# An antibody Fv against the bacterial ferric uptake regulation protein

The starting design was an antibody Fv set against the N-terminal segment and nearby helices of the ferric uptake regulation protein. Every structure was modelled, and every statement about binding is a prediction from those models, not a measurement.

Target: MHQEKEQLSHPEIEKRLIDAGVQPTAQRIAICRYILCEADHPTADEIKKWADRYFPKMSLATVYNTLKTLVDAGIIQEFKFPHSDSAVYDCNTDVHYHFLDEKTGQLHDVEPESVNLSVKLREEFKINGVQVLLRGTKK

Starting design: VH: QITLKESGPTLVKPTQTLTLTCTFSGFSDDLNGISGSWIRQPPGKALEWLALIAQRNRKNNNPSLKSRLTVTKDTSKNQVVLTMTNMDPVDTATYYCARLFGFYYSDYWGQGTLVTVSS VL: DIQMTQSPSSLSTSVGDRVTITCRASQGISSVLAWYQQKPGKAPKLLIYEISKLQSGVASRFSGSGSGTDFTFTISSLQPEDVATYFCQQGYSNVWTFGQGTKLEIK

Predicted complex (target, then binder):
């Protein structure tokens, strides 16, 4: 039995922003809601195109500044993958990996438990993060 | 030009289940995926929101009716479907479907369909 | 649920007059407030969203203002075709609620 996801309310998005120390302006709430509720690994250009319908002439600079604020606050993550020139944004801030379906170009989240990764580096390196991108086709 | 049309029975007996279908026509924009809301209006009374289904199939139902309501969509048919169980004469109303606009509002509405619940 | 209370419940005035309708929310709803026009036997039409943004194709004589819990809808110069019932609506919570409506008539 699968539980259907509820649409997040305006105050739930506000609370996430406030809890992360971000002032919940109308633009920040809207972009945050789009990433959390509507989009699937969007680029800044896709976010801008969506925003154009509801915030006339919001600049791409404003979109990037908003995205930087949300990433810095830990509300979303930014990923850059070799298959694209543009970063994508991800609402799942837990540690996770990705599978690229090379037939469709779609990204899928992969649980860390599904990947056995072993890293042996000399002690001179400090690891601040790990990303795994699997490439293939989804059946 | 986007249009919405409600279809389904106009007369229902008490205890029966109502199924209404909203068909979206005139869609040509990739960013205008099927997202809909259902609102009803008893004769001479205020609008009452029933349910919505957004992109990625996120849903909300009016909690006063939530055990009676199911909302689904079929993107291949451009349809949103409302099912409401255990109908009662107090549920007599005009039922509207509408397109979600900006997450919080409805910009395009169907003409509505009057559903009468009586024995 | 967030209650939306409109005032007045009905209004009769003359062509050319300024019309003001108020809407009060039972708690703060941020900017998530819309106004709809409904003519007899017709579906509602969205006029204003996000307090003051005019929907495409809506005449500039319609406007909205307010903040927090108190909101105002204004018709700057009433026209004969503006005879209708007007509703406010909040979408702030996951339970949308509408005001009870204001019936506008011409003397």
């Amino acid at each position: 039995m699968h539980q259907e996801k509820e649409q997040l309310s305006h105050p739930e998005i506000e609370k996430r922003l406030i809890d992360a120390g971000v002032q919940p302006t109308a633009q920040r709430i809207a972009i945050c809601r789009y990433i959390l509720c509507e989009a699937d690994h969007p680029t800044a250009d896709e976010i801008k195109k969506w925003a154009d319908r509801y915030f006339p002439k919001m600049s791409l600079a404003t979109v990037y500044n908003t995205l930087k604020t949300l990433v810095d606050a830990g509300i979303i993550q930014e990923f850059k993958f070799p298959h694209s020139d543009s970063a994508v944004y991800d609402c799942n801030t837990d540690v996770h990996y990705h599978f690229l379906d090379e037939k469709t170009g779609q990204l899928h989240d992969v649980e860390p438990e599904s990947v056995n990764l072993s890293v042996k580096l000399r002690e001179e390196f400090k690891i601040n993060g790990v990303q795994v991108l699997l490439r293939g086709t989804k059946k | 030009q986007i249009t919405l049309k409600e279809s389904g029975p106009t007369l229902v007996k008490p205890t029966q289940t109502l199924t209404l279908t909203c068909t979206f026509s005139g869609f040509s924009d990739d960013l205008n995926g099927i997202s809909g809301s259902w609102i009803r209006q008893p004769p001479g009374k205020a609008l009452e929101w029933l349910a919505l289904i957004a992109q990625r199939n996120r849903k909300n139902n009016n909690p006063s009716l939530k055990s009676r309501l199911t909302v689904t969509k079929d993107t291949s048919k451009n349809q949103v479907v409302l099912t409401m169980t255990n109908m009662d004469p107090v549920d007599t109303a005009t039922y509207y479907c509408a397109r979600l606009f900006g997450f919080y509002y409805s910009d395009y509405w169907g003409q509505g369909t009057l559903v009468t619940v009586s024995s | 649920d967030i209650q939306m209370t409109q005032s007045p419940s009905s209004l009769s005035t003359s062509v050319g007059d300024r019309v003001t309708i108020t809407c009060r929310a039972s708690q703060g709803i941020s900017s998530v407030l819309a106004w709809y026009q409904q003519k007899p036997g017709k579906a509602p039409k969205l006029l204003i969203y996000e307090i003051s943004k005019l929907q495409s194709g809506v005449a500039s004589r319609f406007s909205g203002s307010g903040s927090g819990t108190d909101f105002t809808f204004t018709i700057s110069s009433l026209q004969p075709e503006d005879v209708a019932t007007y509703f406010c609506q909040q979408g702030y919570s996951n339970v949308w609620t509408f005001g009870q409506g204001t019936k506008l008539e011409i003397k």

Residues are numbered sequentially along each chain, and the binder's are marked heavy or light. In CDR-H2, heavy Arg58, Lys59 and Asn60 lay along the target loop from Glu4 to Gln7. In CDR-H3, heavy Phe101, Phe103 and Tyr104 met a helical surface bearing target Arg33, Trp50 and Tyr54. Light Val32 and Tyr92 rested against target His10. Each variant was compared with its parent, the best design up to that point.

1. Heavy N60S with heavy G102K ranked far lower than the parent. Heavy Asn60 had hydrogen-bonded to the backbone of target Gln7, and heavy Gly102 had grazed target Tyr54. The variant could not be placed reliably, and the effects of its mutations could not be separated.

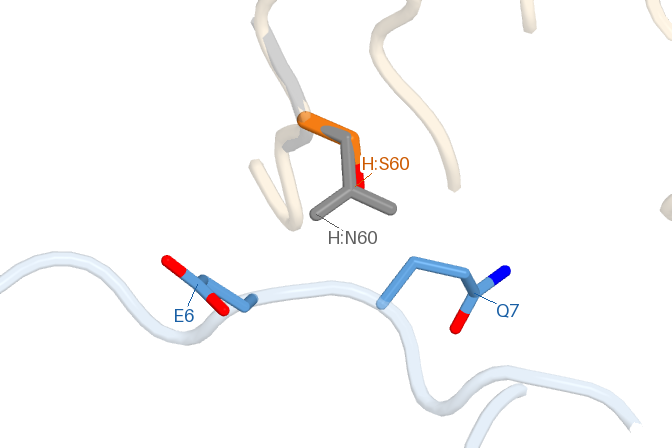
Heavy N60S is laid onto the parent's pose near target Glu6 and Gln7, with the old side chain gray, the new one orange and target residues blue. Here and below, any dashes link polar atoms that lie close in one sampled model; the text goes by what most predictions agree on, which may be fewer bonds.

2. Light Y92Q lowered computed binding. In CDR-L3, the tyrosine had packed against target His10 and Pro11 and hydrogen-bonded to target Glu14. Glutamine gave no dependable pose, suggesting that a polar group could not stand in for the ring.

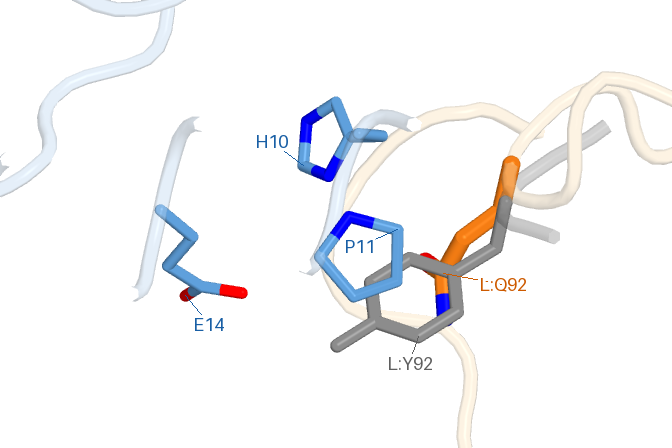
Light Y92Q is shown with target His10, Pro11 and Glu14.

3. Heavy G102V left the ranking about the same and was not kept. Valine packed against target Tyr54, which glycine had only brushed, while heavy Gln55 lost its packing on target Glu38.

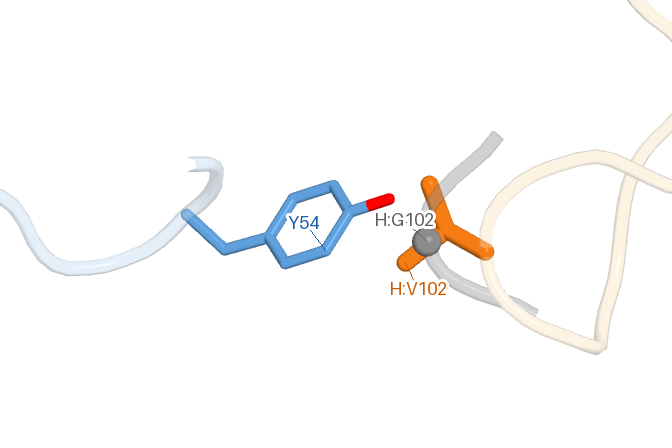
Heavy G102V is shown beside target Tyr54.

4. Heavy F101L with heavy Y104W made little difference to computed binding, and the parent stayed. Leucine retained contact with target Tyr54 and added Arg53. Tryptophan spread onto target Ile29, Ala30 and Tyr54 but gave up the hydrogen bond to Arg33. Heavy Lys59 also lost contacts with the target's N-terminal loop, so gains and losses may have cancelled.

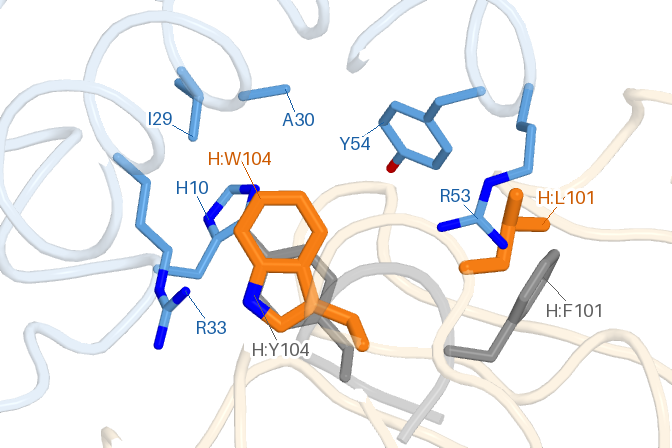
Heavy Y104W and F101L are shown with target His10, Ile29, Ala30, Arg33, Arg53 and Tyr54.

5. With light Y92M, computed binding went down sharply. No reliable pose replaced the tyrosine's contacts with target His10, Pro11 and Glu14. Since glutamine had also fallen short, the site probably favored a flat ring with a hydroxyl over a flexible chain, whether polar or hydrophobic.

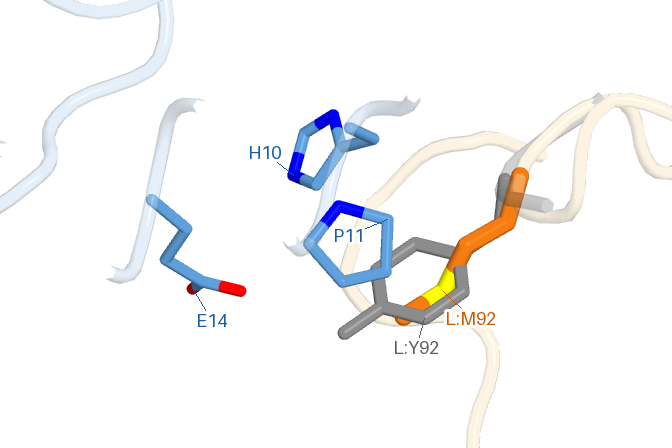
Light Y92M is shown with target His10, Pro11 and Glu14.

6. Heavy R58Y with light V32I was expected to hurt badly. The arginine had hydrogen-bonded to the target backbone at Glu6, Leu36 and Cys37, and the valine had touched target His10. Tyrosine could hardly reproduce that network, but the variant's placement was uncertain and either mutation could have contributed.

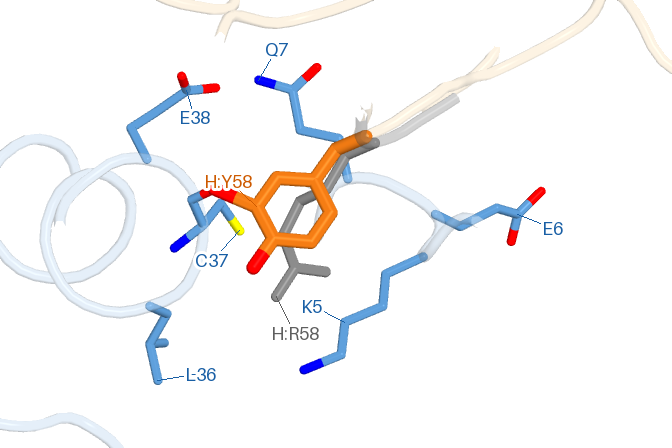
Heavy R58Y is shown with target Lys5 to Gln7 and Leu36 to Glu38.

7. Heavy Q55I with heavy Y104E ranked higher and became the parent. Glutamate replaced the tyrosine's packing and hydrogen bond with a salt bridge to positively charged target Arg33. Heavy Ile55 hydrogen-bonded through its backbone to target Glu38, where glutamine had packed. Charge pairing was a plausible source of the gain, though neither mutation was tested alone.

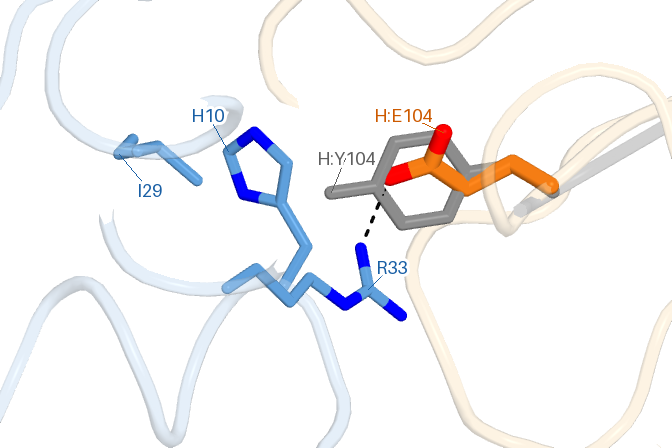
Heavy Y104E is shown with target His10, Ile29 and Arg33.

8. Heavy R58K sent computed binding far down. Lysine kept the charge and much of the packing but lost the hydrogen bond to the backbone of target Glu6. Neighboring heavy Lys59 also lost its salt bridge to target Glu4. Arginine's broad, hydrogen-donating guanidinium group apparently supplied something that charge alone did not.

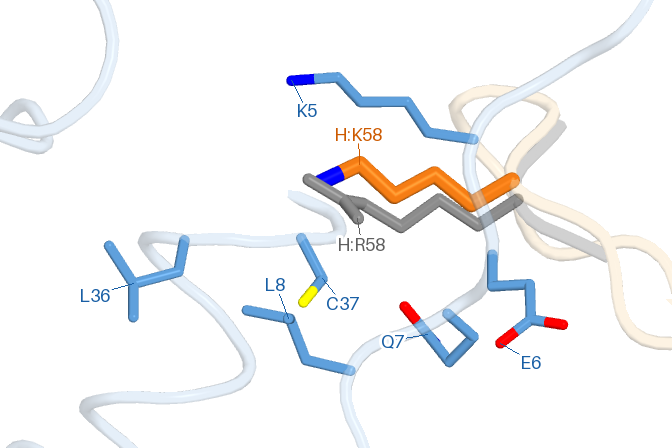
Heavy R58K is shown with target Lys5 to Leu8, Leu36 and Cys37.

9. Heavy L31V with heavy A54V ranked lower. Heavy Val31, in CDR-H1, gained packing on target Glu46 and Trp50, and heavy Val54 pressed on target Gln7 and Glu38, which alanine had scarcely reached. Losses elsewhere, including the hydrogen bond from light Lys53 to the backbone of target Tyr54, may have outweighed this packing.

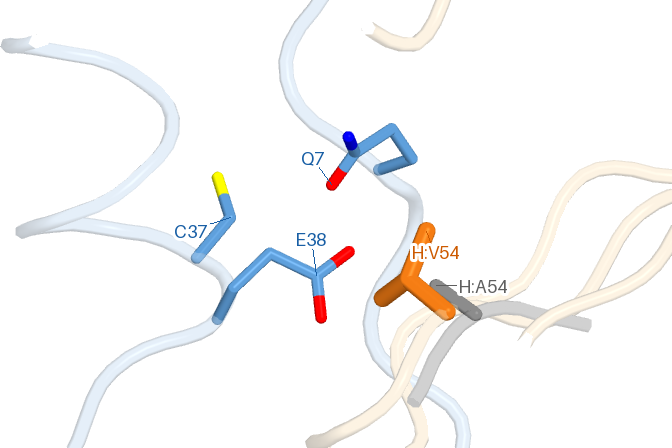
Heavy A54V is shown with target Gln7, Cys37 and Glu38.

10. Light S30N caused a large fall in computed binding. In CDR-L1, asparagine formed a hydrogen bond to target Glu14, which serine had only skimmed. However, light Lys53 and Asn94 lost their bonds to the target backbone, perhaps because the longer side chain shifted the light chain's seating.

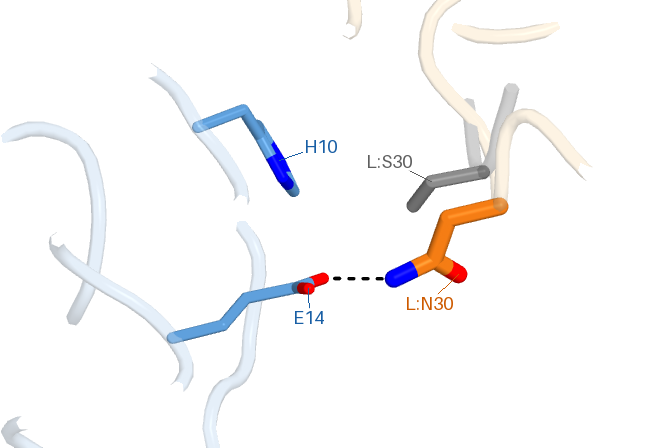
Light S30N is shown with target His10 and Glu14.

11. Heavy G102Y raised computed binding and was carried forward. Glycine had offered a backbone hydrogen bond to target Tyr54, whereas tyrosine packed against target Trp50 and Tyr54, although some CDR-H2 contacts lapsed. Valine had made no difference in the earlier parent, so this aromatic patch seemed to reward the reach and flat face of a ring.

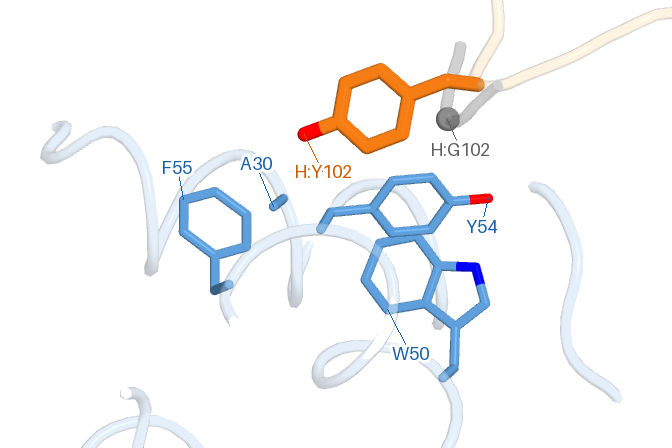
Heavy G102Y is shown with target Ala30, Trp50, Tyr54 and Phe55.

12. Heavy R58S with heavy E104G ranked far below the parent. The mutations removed the side chains that had bonded to the backbone of target Glu6 and paired with target Arg33. No trustworthy pose emerged, and either loss could have been responsible.

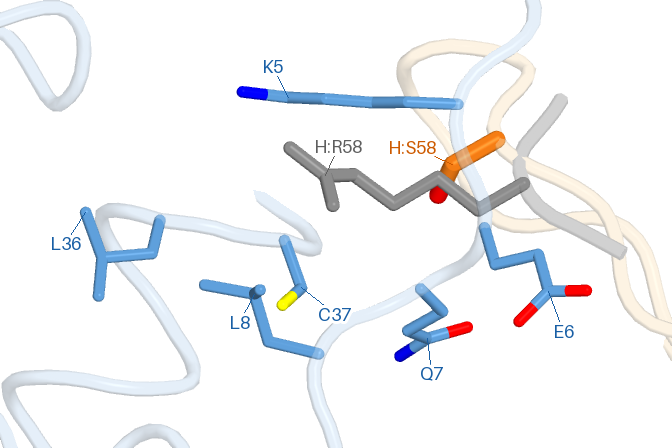
Heavy R58S is shown with target Lys5 to Leu8, Leu36 and Cys37.

13. Heavy E104N with light K53L was expected to help, and both entered the parent. Asparagine held target Arg33 by a hydrogen bond in place of the salt bridge. In CDR-L2, leucine packed against target Phe55, while framework residue light Tyr49 took over the lysine's bond to the backbone of target Tyr54. Light Asn94 also gained a bond to the backbone of target Leu8. The hydrophobic contact may have contributed, but the gain belonged to the pair.

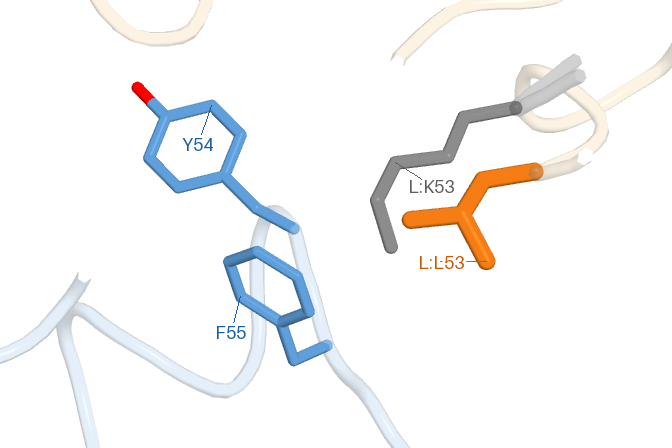
Light K53L is shown with target Tyr54 and Phe55.

14. Heavy N60S with heavy Y102R drove computed binding steeply down. Heavy position 60 made only marginal contact before and after. Arginine stayed on target Tyr54 and Phe55 but lost Ala30 and Trp50, and light Tyr49 and Leu53 lost their contacts with that patch. As in variant 1, a positive charge at heavy 102 arrived with heavy N60S, so neither could be blamed alone.

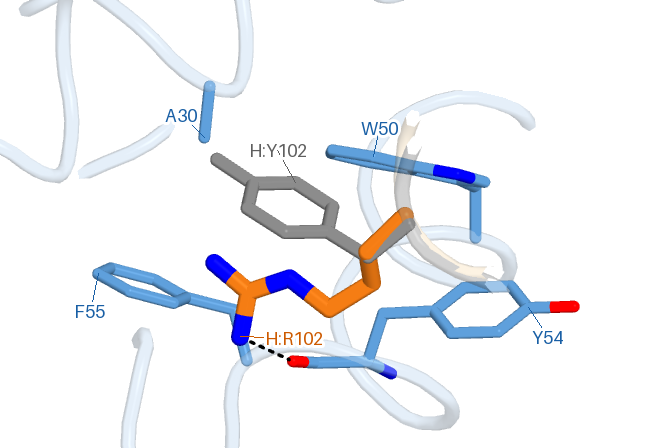
Heavy Y102R is shown with target Ala30, Trp50, Tyr54 and Phe55.

15. Heavy F103E with light Y92V ranked far lower. The phenylalanine had lain against target Arg33, Glu38 and Trp50, and the tyrosine against target His10 and Pro11. The variant had no well-defined pose, plausibly because it lost both rings and brought a negative charge near target Glu38.

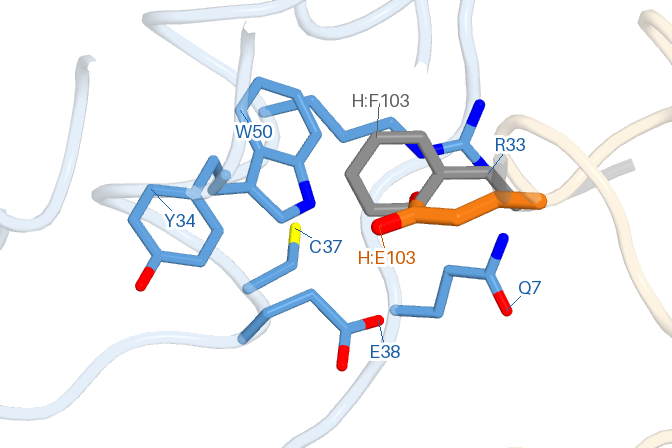
Heavy F103E is shown with target residues including Arg33, Tyr34, Glu38 and Trp50.

16. Heavy R99Y left computed binding essentially unchanged and was not adopted. It removed a positive charge near target Arg53, which then packed against heavy Phe101 and formed a salt bridge with heavy Asp107. The tyrosine itself hardly reached the target, and the contacts did not explain the lack of benefit.

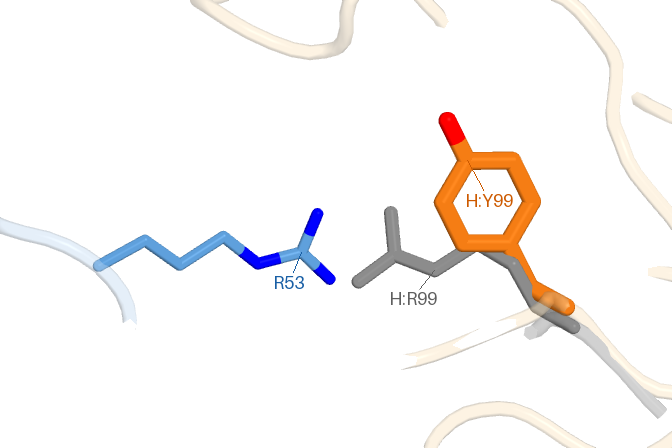
Heavy R99Y is shown beside target Arg53.

17. Heavy I55L with heavy F101L was expected to hurt greatly. Heavy Leu55 made fuller contact with target Glu38 than isoleucine had, and heavy Leu101 remained on target Tyr54. Light Asn94 lost its bond to the backbone of target Leu8, but these small changes did not account for so large a drop. Heavy F101L had been tolerated in variant 4, with a different partner and parent.

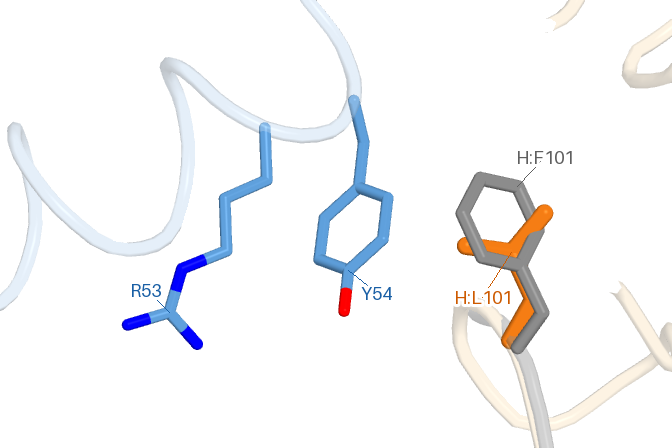
Heavy F101L is shown with target Arg53 and Tyr54.

The best design was variant 13, which ranked far higher than the start and had a confidently predicted interface. It differed from the start by heavy Q55I, G102Y and Y104N and light K53L.

Final design: VH: QITLKESGPTLVKPTQTLTLTCTFSGFSDDLNGISGSWIRQPPGKALEWLALIAIRNRKNNNPSLKSRLTVTKDTSKNQVVLTMTNMDPVDTATYYCARLFYFNYSDYWGQGTLVTVSS VL: DIQMTQSPSSLSTSVGDRVTITCRASQGISSVLAWYQQKPGKAPKLLIYEISLLQSGVASRFSGSGSGTDFTFTISSLQPEDVATYFCQQGYSNVWTFGQGTKLEIK

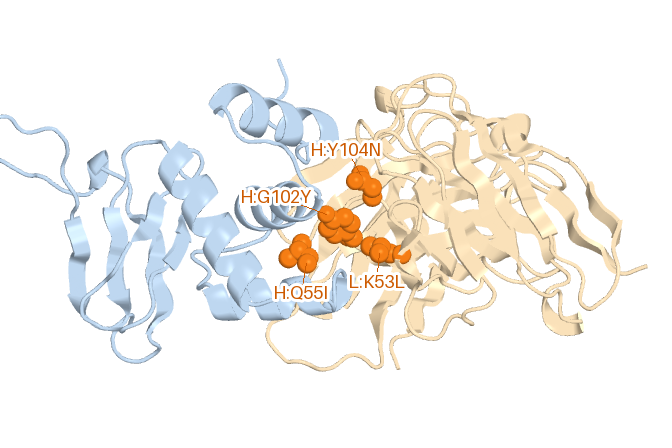
The whole final complex is shown with the target pale blue, the binder pale orange and the side chains that differ from the start as orange spheres.

The predictions favored aromatic rings at heavy 101 to 103 against the surface around target Trp50, Tyr54 and Phe55, with heavy Tyr102 the only gain traced to a single mutation. They also favored arginine at heavy 58, bonding to the backbone of the target's N-terminal loop, and tyrosine at light 92, covering target His10 and Pro11. A polar partner for target Arg33 at heavy 104, isoleucine at heavy 55 and leucine at light 53 were favored too, though only within paired mutations.

The predictions argued against lysine at heavy 58, glutamine or methionine at light 92, asparagine in place of light Ser30 and, less certainly, a positive charge at heavy 102. Extra contacts alone did not ensure a higher ranking, and even conservative mutations could be costly in computed binding.